# A nanobody interface on a CHCH domain-containing protein

The nanobody covers a largely helical surface of its target, a CHCH domain-containing protein from Heterotrichida, where aromatic side chains lie among charged ones. The sequence shown may be one domain of that protein.

Target: MSWNFFDSWKSKRSSEKPIKCNEKEMADQESKCKKIYSVWQECVDNCGFNDPVCREKHLDKYYKCVTIQNRMKTYLLDQDLHK

Starting nanobody: QVQLVESGGGLVQAGGSLRLSCAASGFTDPIFFMAWYRQAPGKEREWVAAIESPENRPRYADSVKGRFTISRDNAKNTVYLQMNSLKPEDTAVYYCNVLTFDSSGYRYDYWGQGTQVTVSA

Predicted complex (target, then binder):
Amino acid sequence: MSWNFFDSWKSKRSSEKPIKCNEKEMADQESKCKKIYSVWQECVDNCGFNDPVCREKHLDKYYKCVTIQNRMKTYLLDQDLHK
Amino acid sequence: QVQLVESGGGLVQAGGSLRLSCAASGFTDPIFFMAWYRQAPGKEREWVAAIESPENRPRYADSVKGRFTISRDNAKNTVYLQMNSLKPEDTAVYYCNVLTFDSSGYRYDYWGQGTQVTVSA
Repeated sequence: MSWNFFDSWKSKRSSEKPIKCNEKEMADQESKCKKIYSVWQECVDNCGFNDPVCREKHLDKYYKCVTIQNRMKTYLLDQDLHK
Repeated sequence: QVQLVESGGGLVQAGGSLRLSCAASGFTDPIFFMAWYRQAPGKEREWVAAIESPENRPRYADSVKGRFTISRDNAKNTVYLQMNSLKPEDTAVYYCNVLTFDSSGYRYDYWGQGTQVTVSA
């Protein structure tokens, strides 16, 4: 079940340019972001929720990964709508 | 304009329960997590619980595990803290905290004004 409040960032169209990609490249990006997220979770589990290294090193990396993922999603959606 | 509105605080006897709410509005950037912190008089603000947007994973400080539950209501854009088996040491002002990232990649922490929880012996 999708949440409007907590899922808004997953469905929000990026103001940045779409990134050209195919379905395989999209799946690879999703896998990459899941791995980065797991590393952040491990950092927090070991060092604490407020640990600045966990936030600056791992959480920021995850956010950048998801931003790229969302730009790829935007490209694929726009391709479907204009065909 | 971003707003975080806490509610549900009050006076309760030890062993009792309270449910705190944090209603979020006006956010234009993605919310990564929402957290509860608390601050007792003369003490530093401490983290209590958090819930993450990507995987809906709750996390708790050791001092509250098994007694507090964080949850959310998508229809109301609201996060809750159910506090059971309250102890006098839980007395504090409870603050809602939201972490966002803007489109340029900067992290922002937002804080509510707080709601007082007082647990009498």

Every structure and binding verdict here comes from computation, not experiment. Numbering is sequential along each chain, with no antibody scheme, and residues belong to the binder unless marked as the target's. Each round mutates the template, the best design so far, which changes only where stated.

## The CDR loops and the aromatic surface

Round 1 makes Ile31Met + Ser53Ala, where CDR1's Ile31 rests on target Phe5 and CDR2's Ser53 on target Phe6. The pair underperforms in silico. No reliable pose emerges, so neither mutation can be tied to a lost contact.

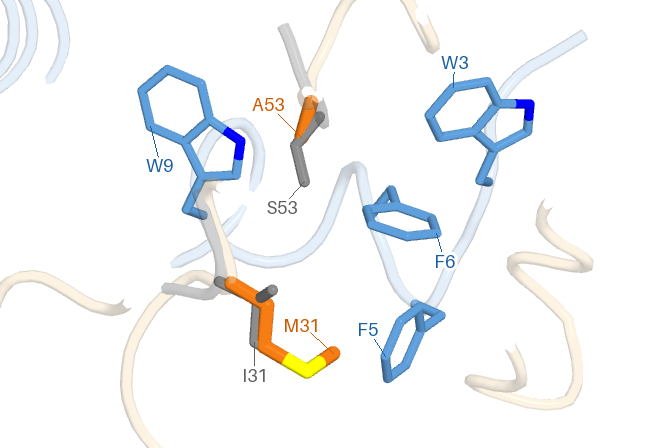
Ile31Met + Ser53Ala on the template's pose near target Phe5 and Phe6, with old side chains gray, new ones orange and target residues blue. Only one of the repeated predictions is pictured each time, with dashes for its possible hydrogen bonds; the discussion ignores those that don't recur across predictions.

In round 2, Pro30Ile + Phe101Ile replaces a CDR1 proline against target Trp9 and a CDR3 ring against target Leu59, Asp60 and Tyr63. The variant is predicted to bind more weakly. Its placement is uncertain, though isoleucine may cover less helix than the ring does.

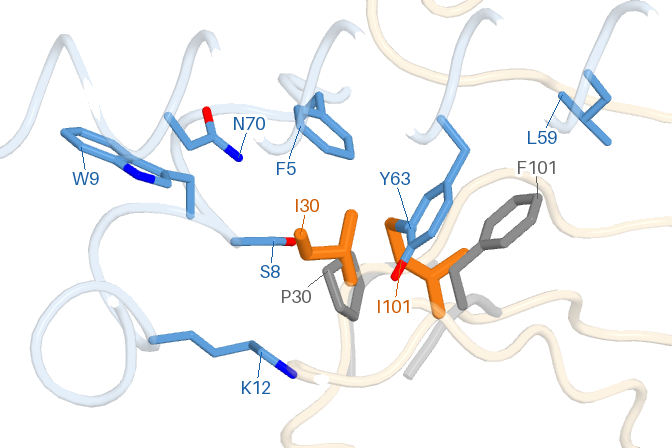
Pro30Ile + Phe101Ile with target Trp9, Leu59 and Tyr63.

Round 3 tries Asp29Ser + Phe32Met in CDR1. Asp29 forms a salt bridge with target Lys12, while Phe32 nestles among target Tyr37, Trp40, Leu59 and Tyr62. The result is a poorer predicted binder, without a dependable pose. Losing either the charge or the ring could be responsible.

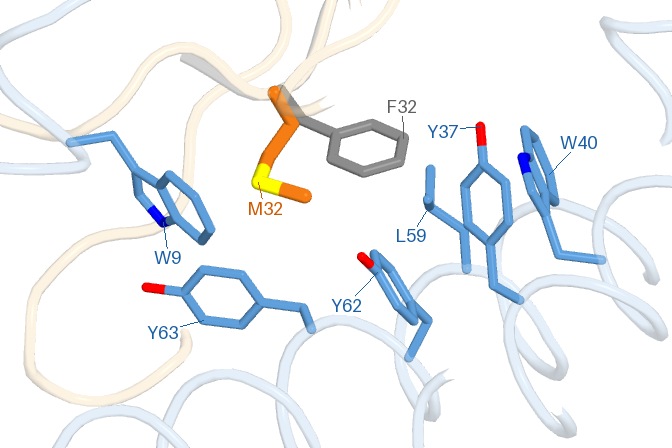
Phe32Met among target Tyr37, Trp40, Leu59 and Tyr62.

Round 4, Asn56Trp, changes a CDR2 residue with no consistent target contact. It underperforms in silico and cannot be placed with confidence. The contacts do not explain why.

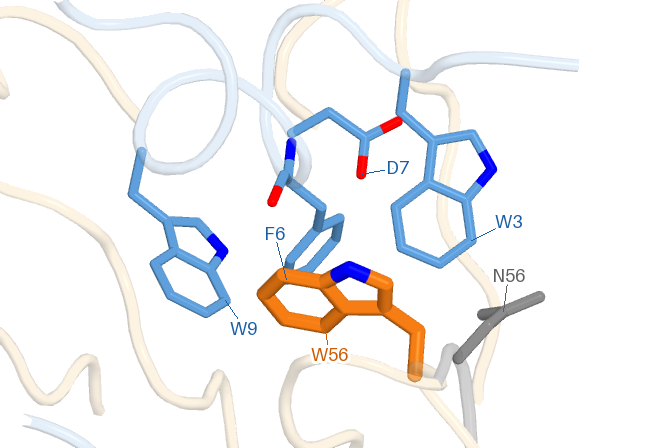
Asn56Trp on the template's pose, with target Trp3, Phe6 and Trp9.

Round 5 combines Phe32Ile + Arg107Asn. Phe32 sits in the target's aromatic cluster, and CDR3's Arg107 pairs with target Asp60 near the like charge of target Arg55. This design is predicted to bind more weakly, and its pose is unresolved. Any relief of repulsion may be outweighed by losing the ring or the salt bridge.

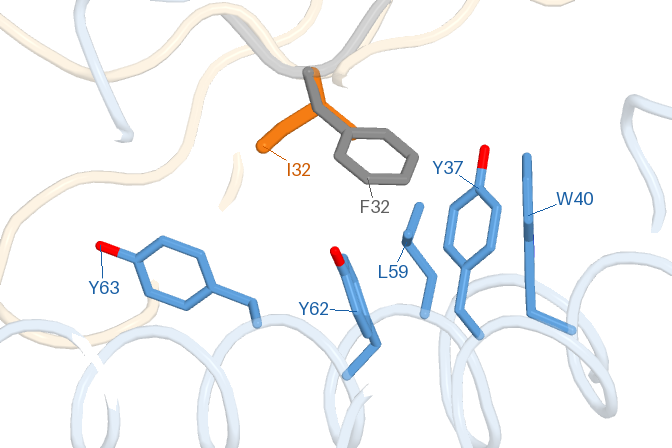
Phe32Ile on the template's pose, beside target Trp40 and Tyr62.

In round 6, Asn56Phe + Arg107Leu puts hydrophobic side chains in place of the unengaged asparagine and the partner of target Asp60. The variant underperforms in silico. No trustworthy pose shows why, but both Arg107 replacements remove a potentially useful charge.

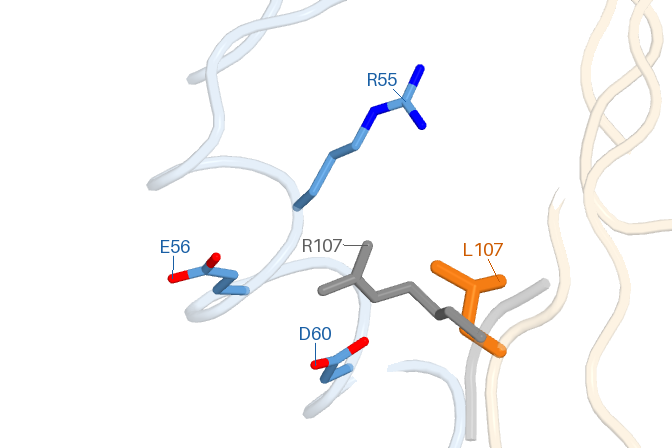
Arg107Leu on the template's pose, near target Arg55, Glu56 and Asp60.

Round 7, Ser53Ala + Arg57Val, alters CDR2's contact with target Phe6 and one of its salt bridges to target Asp45. It yields a poorer predicted binder with no settled pose. Valine cannot keep that bridge, although Ser53Ala, shared with round 1, may also contribute.

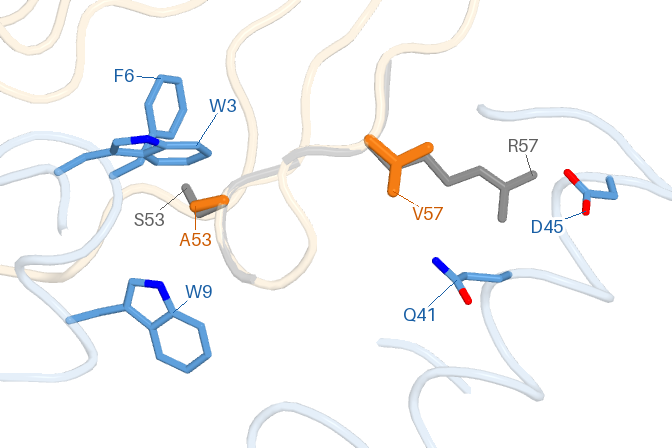
Ser53Ala + Arg57Val on the template's pose, with target Phe6 and Asp45.

Round 8 makes Met34Gln + Asp109Glu. CDR1's Met34 touches target Phe6, and CDR3's Asp109 pairs with target Arg55. The variant is predicted to bind more weakly. With its geometry uncertain, a polar amide beside the ring and an overlong acid are both possible causes.

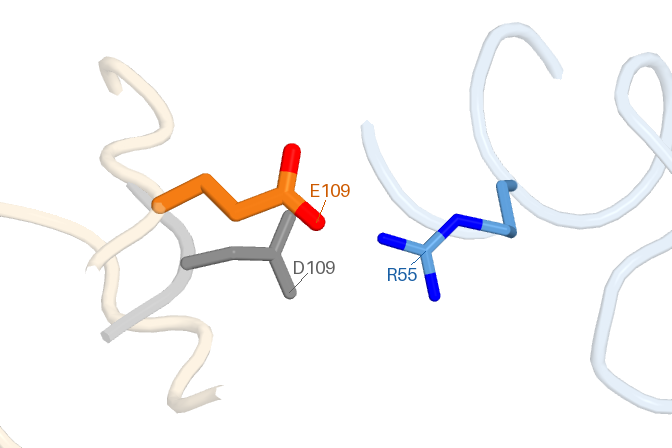
Asp109Glu with target Arg55.

Round 9 introduces Ile31Tyr + Pro54Val, where Ile31 meets target Phe5 and CDR2's Pro54 lies against target Trp9 and Tyr37. The combination underperforms in silico and finds no convincing pose. Tyrosine may be too bulky, or the loop may need proline's rigidity.

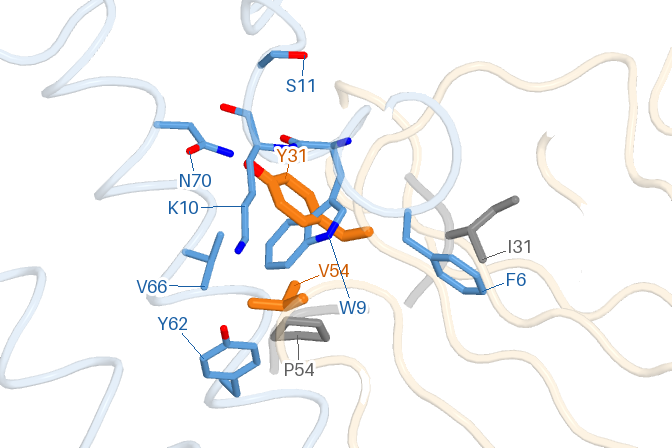
Ile31Tyr + Pro54Val on the template's pose, near target Phe6, Trp9 and Tyr62.

Round 10, Ala50Leu + Pro54Thr, changes the same proline and a CDR2 alanine touching target Phe49. This is a poorer predicted binder, with no reliable placement. Leucine might crowd the ring, and losing proline might loosen the loop.

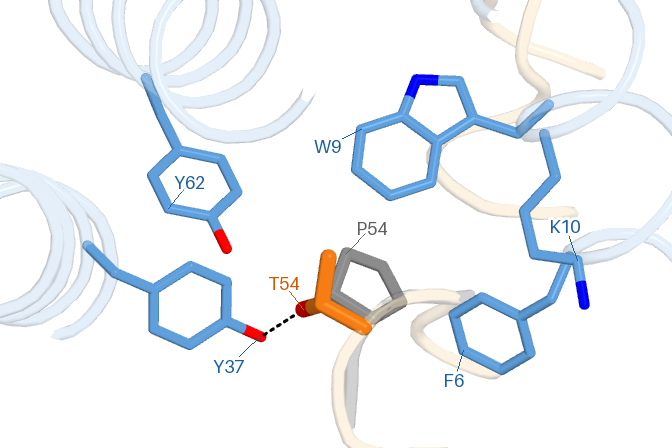
Pro54Thr with target Trp9, Tyr37 and Tyr62.

## CDR3 and the helix around target Asp60

Round 11 tests Ser103Asn at a position that only grazes target Ser15, Glu16 and Tyr63. Predicted binding is essentially unchanged, and the template stays. Asparagine likewise just brushes the surface, suggesting a peripheral position. Elsewhere, Asp29 loses its bridge to target Lys12.

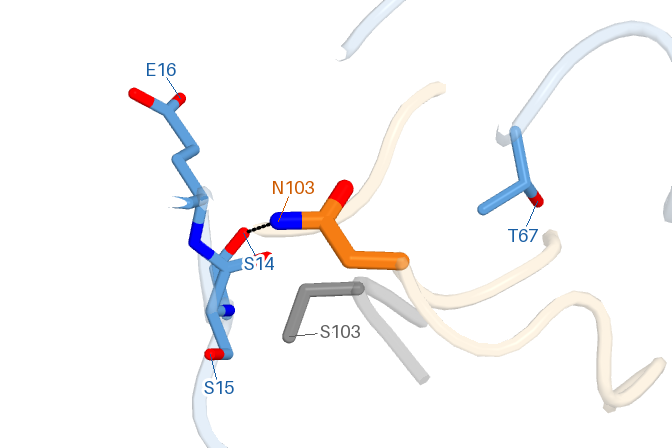
Ser103Asn near target Ser15, Glu16 and Thr67, with the old binder laid onto the new pose.

In round 12, Phe101Tyr adds a hydroxyl to the ring lying on target Leu59, Asp60 and Tyr63. It outperforms the template in silico and replaces it. Tyr101 still rests against target Asp60 and Tyr63, and now hydrogen bonds to that aspartate's side chain and backbone. These bonds probably explain the gain, despite lost packing at Pro54 and Arg59.

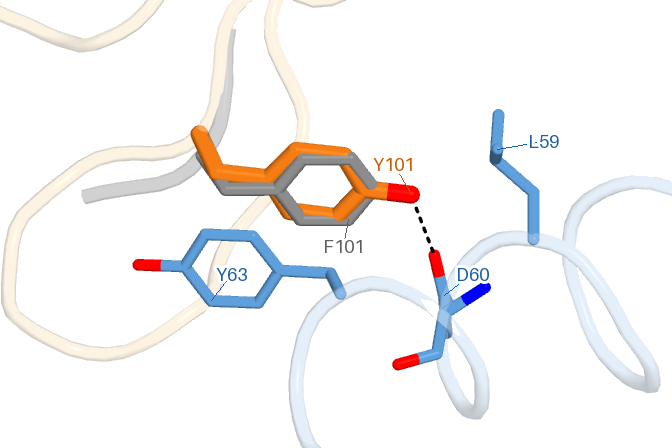
Phe101Tyr with target Leu59, Asp60 and Tyr63.

Round 13 makes Phe27Leu + Asp109Arg. CDR1's Phe27 scarcely reaches target Met1, while Asp109 pairs with target Arg55. The variant is predicted to bind more weakly and lacks a credible pose. Repulsion between the arginines is a plausible cause, though the charge reversal is not tested alone.

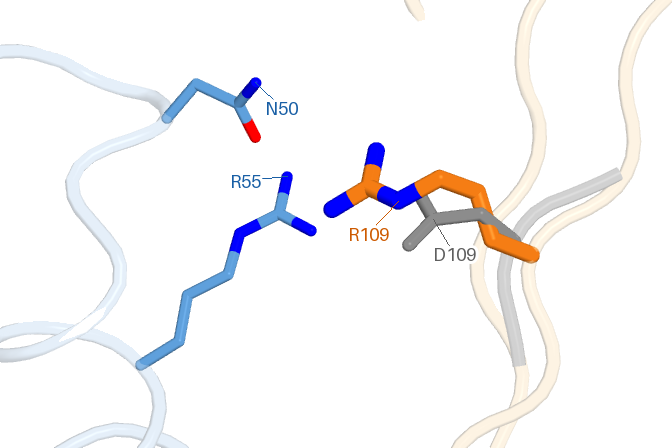
Asp109Arg on the template's pose, with target Asn50 and Arg55.

## CDR2 and the helix around target Trp40

Round 14 brings Phe33Tyr + Glu52Asp. CDR1's Phe33 contacts target Phe49, while CDR2's Glu52 hydrogen bonds to target Tyr37 and leans on target Trp40. This better predicted binder becomes the template. Tyr33 keeps its packing and adds a hydrogen bond to target Arg55, and the shorter Asp52 bonds to both target Tyr37 and Gln41. Either added bond could help, as could Phe32's new contact with target Trp9.

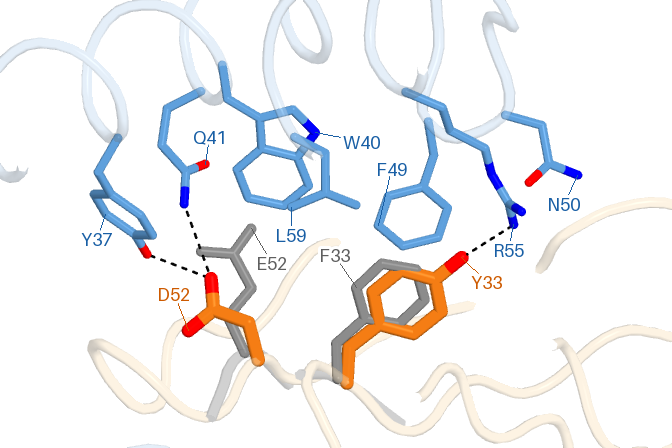
Phe33Tyr + Glu52Asp with target Tyr37, Gln41, Phe49 and Arg55.

Round 15, Arg59Met, replaces a CDR2 side chain that bridges to target Asp45, hydrogen bonds to target Gln41 and lies along target Val44 and Phe49. It performs about the same in silico and is not kept. Methionine settles against target Trp40 and Phe49, so hydrophobic contact may offset the lost polar bonds.

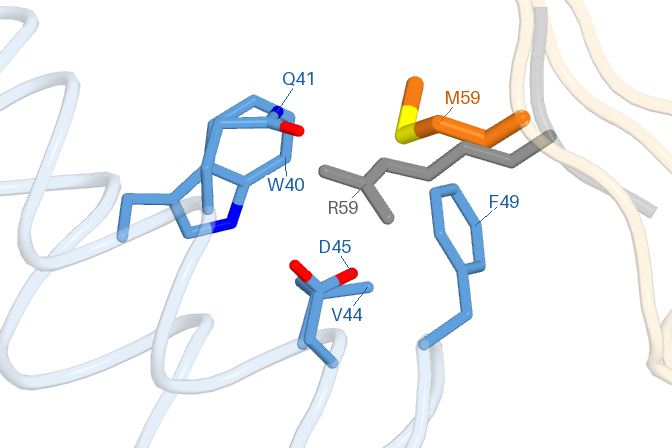
Arg59Met with target Trp40, Asp45 and Phe49.

In round 16, Glu55Phe + Arg59Asn changes that arginine along with a CDR2 glutamate resting on target Tyr37. The design is predicted to bind far more weakly. Phe55 hardly reaches target Tyr62, which Pro54 no longer packs against, and Asn59 only skims target Tyr37 and Gln41. Unlike methionine, asparagine seems to offer no compensating packing, although Glu55Phe may share the blame.

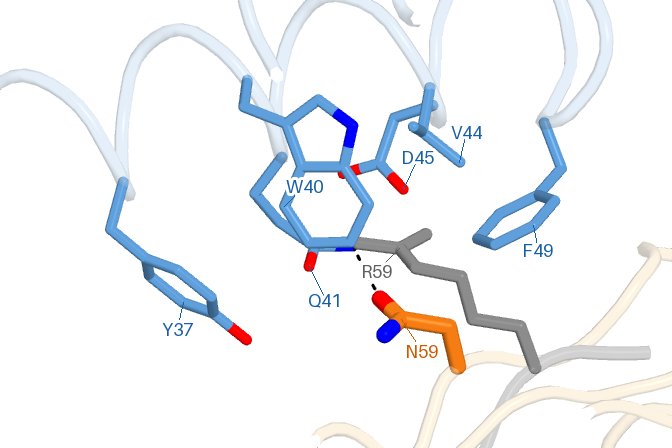
Arg59Asn with target Tyr37, Gln41 and Asp45.

## The target's N-terminal segment and neighboring rings

Round 17 makes Pro30Leu + Ile31Thr, where Pro30 now touches target Trp9 and Arg13, and Ile31 touches target Phe5. The pair is predicted to bind more tightly and is carried forward. Leu30 retains proline's partners and also reaches target Tyr63. Thr31 stays against target Phe5 while hydrogen bonding to its backbone and to target Ser8. Together these gains appear to outweigh losses elsewhere, including the bond from Tyr33 to target Arg55.

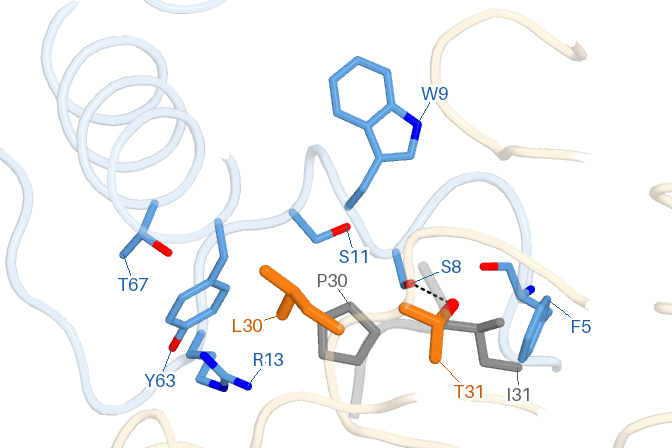
Pro30Leu + Ile31Thr with target Phe5, Ser8, Trp9, Arg13 and Tyr63.

Round 18 tries Pro54Val + Asp109Glu, with the proline against target Trp9, Tyr37 and Tyr62 and the aspartate paired with target Arg55. It underperforms by a wide margin in silico. Glu109 keeps the salt bridge, but Val54 and Phe32 both lose target Trp9. Disturbed packing around that ring is the likelier cause, though neither mutation is isolated.

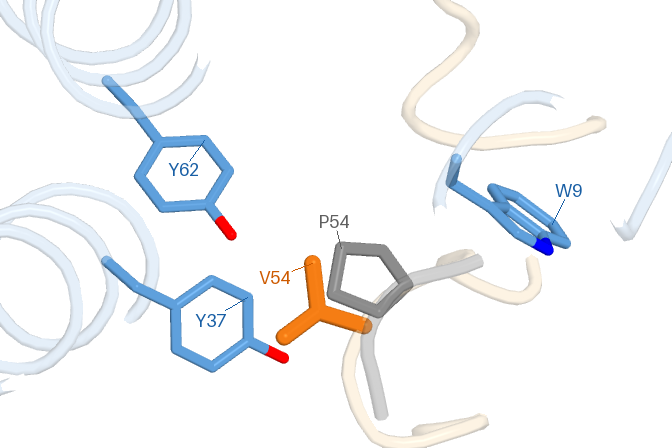
Pro54Val with target Trp9, Tyr37 and Tyr62.

Round 19 makes Phe27Ile + Tyr33His. Phe27 now lies on target Phe5 and bonds through its backbone to target Trp3, while Tyr33 contacts target Trp40 and Phe49. The result is a far poorer predicted binder. The pose shifts, Ile27 has no steady contact, His33 moves to target Leu59 and Tyr63, and Thr31 loses its bond to target Phe5. One or both of the original rings may hold CDR1 in register.

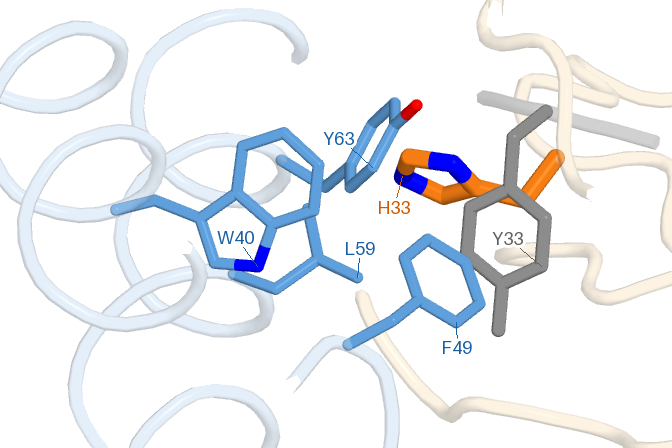
Tyr33His with target Trp40, Phe49, Leu59 and Tyr63.

## The whole interface

The best design is the template from round 17, carrying Pro30Leu + Ile31Thr + Phe33Tyr + Glu52Asp + Phe101Tyr. It far outperforms the starting nanobody in silico, and its interface is modelled with moderate confidence.

Final nanobody: QVQLVESGGGLVQAGGSLRLSCAASGFTDLTFYMAWYRQAPGKEREWVAAIDSPENRPRYADSVKGRFTISRDNAKNTVYLQMNSLKPEDTAVYYCNVLTYDSSGYRYDYWGQGTQVTVSA

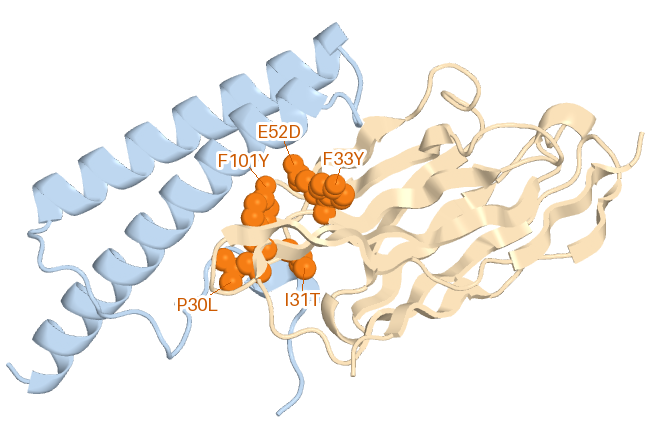
The final complex, with the target pale blue, the binder pale orange and the changed side chains as orange spheres.

The predictions favor a binder that covers the target's rings and adds hydrogen bonds without giving up packing. The clearest case, and the only gain from a single mutation, is Tyr101 against target Asp60 and Tyr63. Two other choices are supported as pairs: hydrophobic Leu30 with small, polar Thr31 along the target's N-terminal segment, and aromatic Tyr33 with short, acidic Asp52 around target Tyr37, Trp40 and Phe49.

Less directly, they favor keeping phenylalanines at 27 and 32, proline at 54, and the charges of Arg57, Arg107 and Asp109 opposite target Asp45, Asp60 and Arg55, respectively. Position 59 accepts arginine or methionine, and 103 serine or asparagine. The predictions disfavor large rings at 56, and designs that trade interface rings for aliphatic side chains or put a positive charge at 109.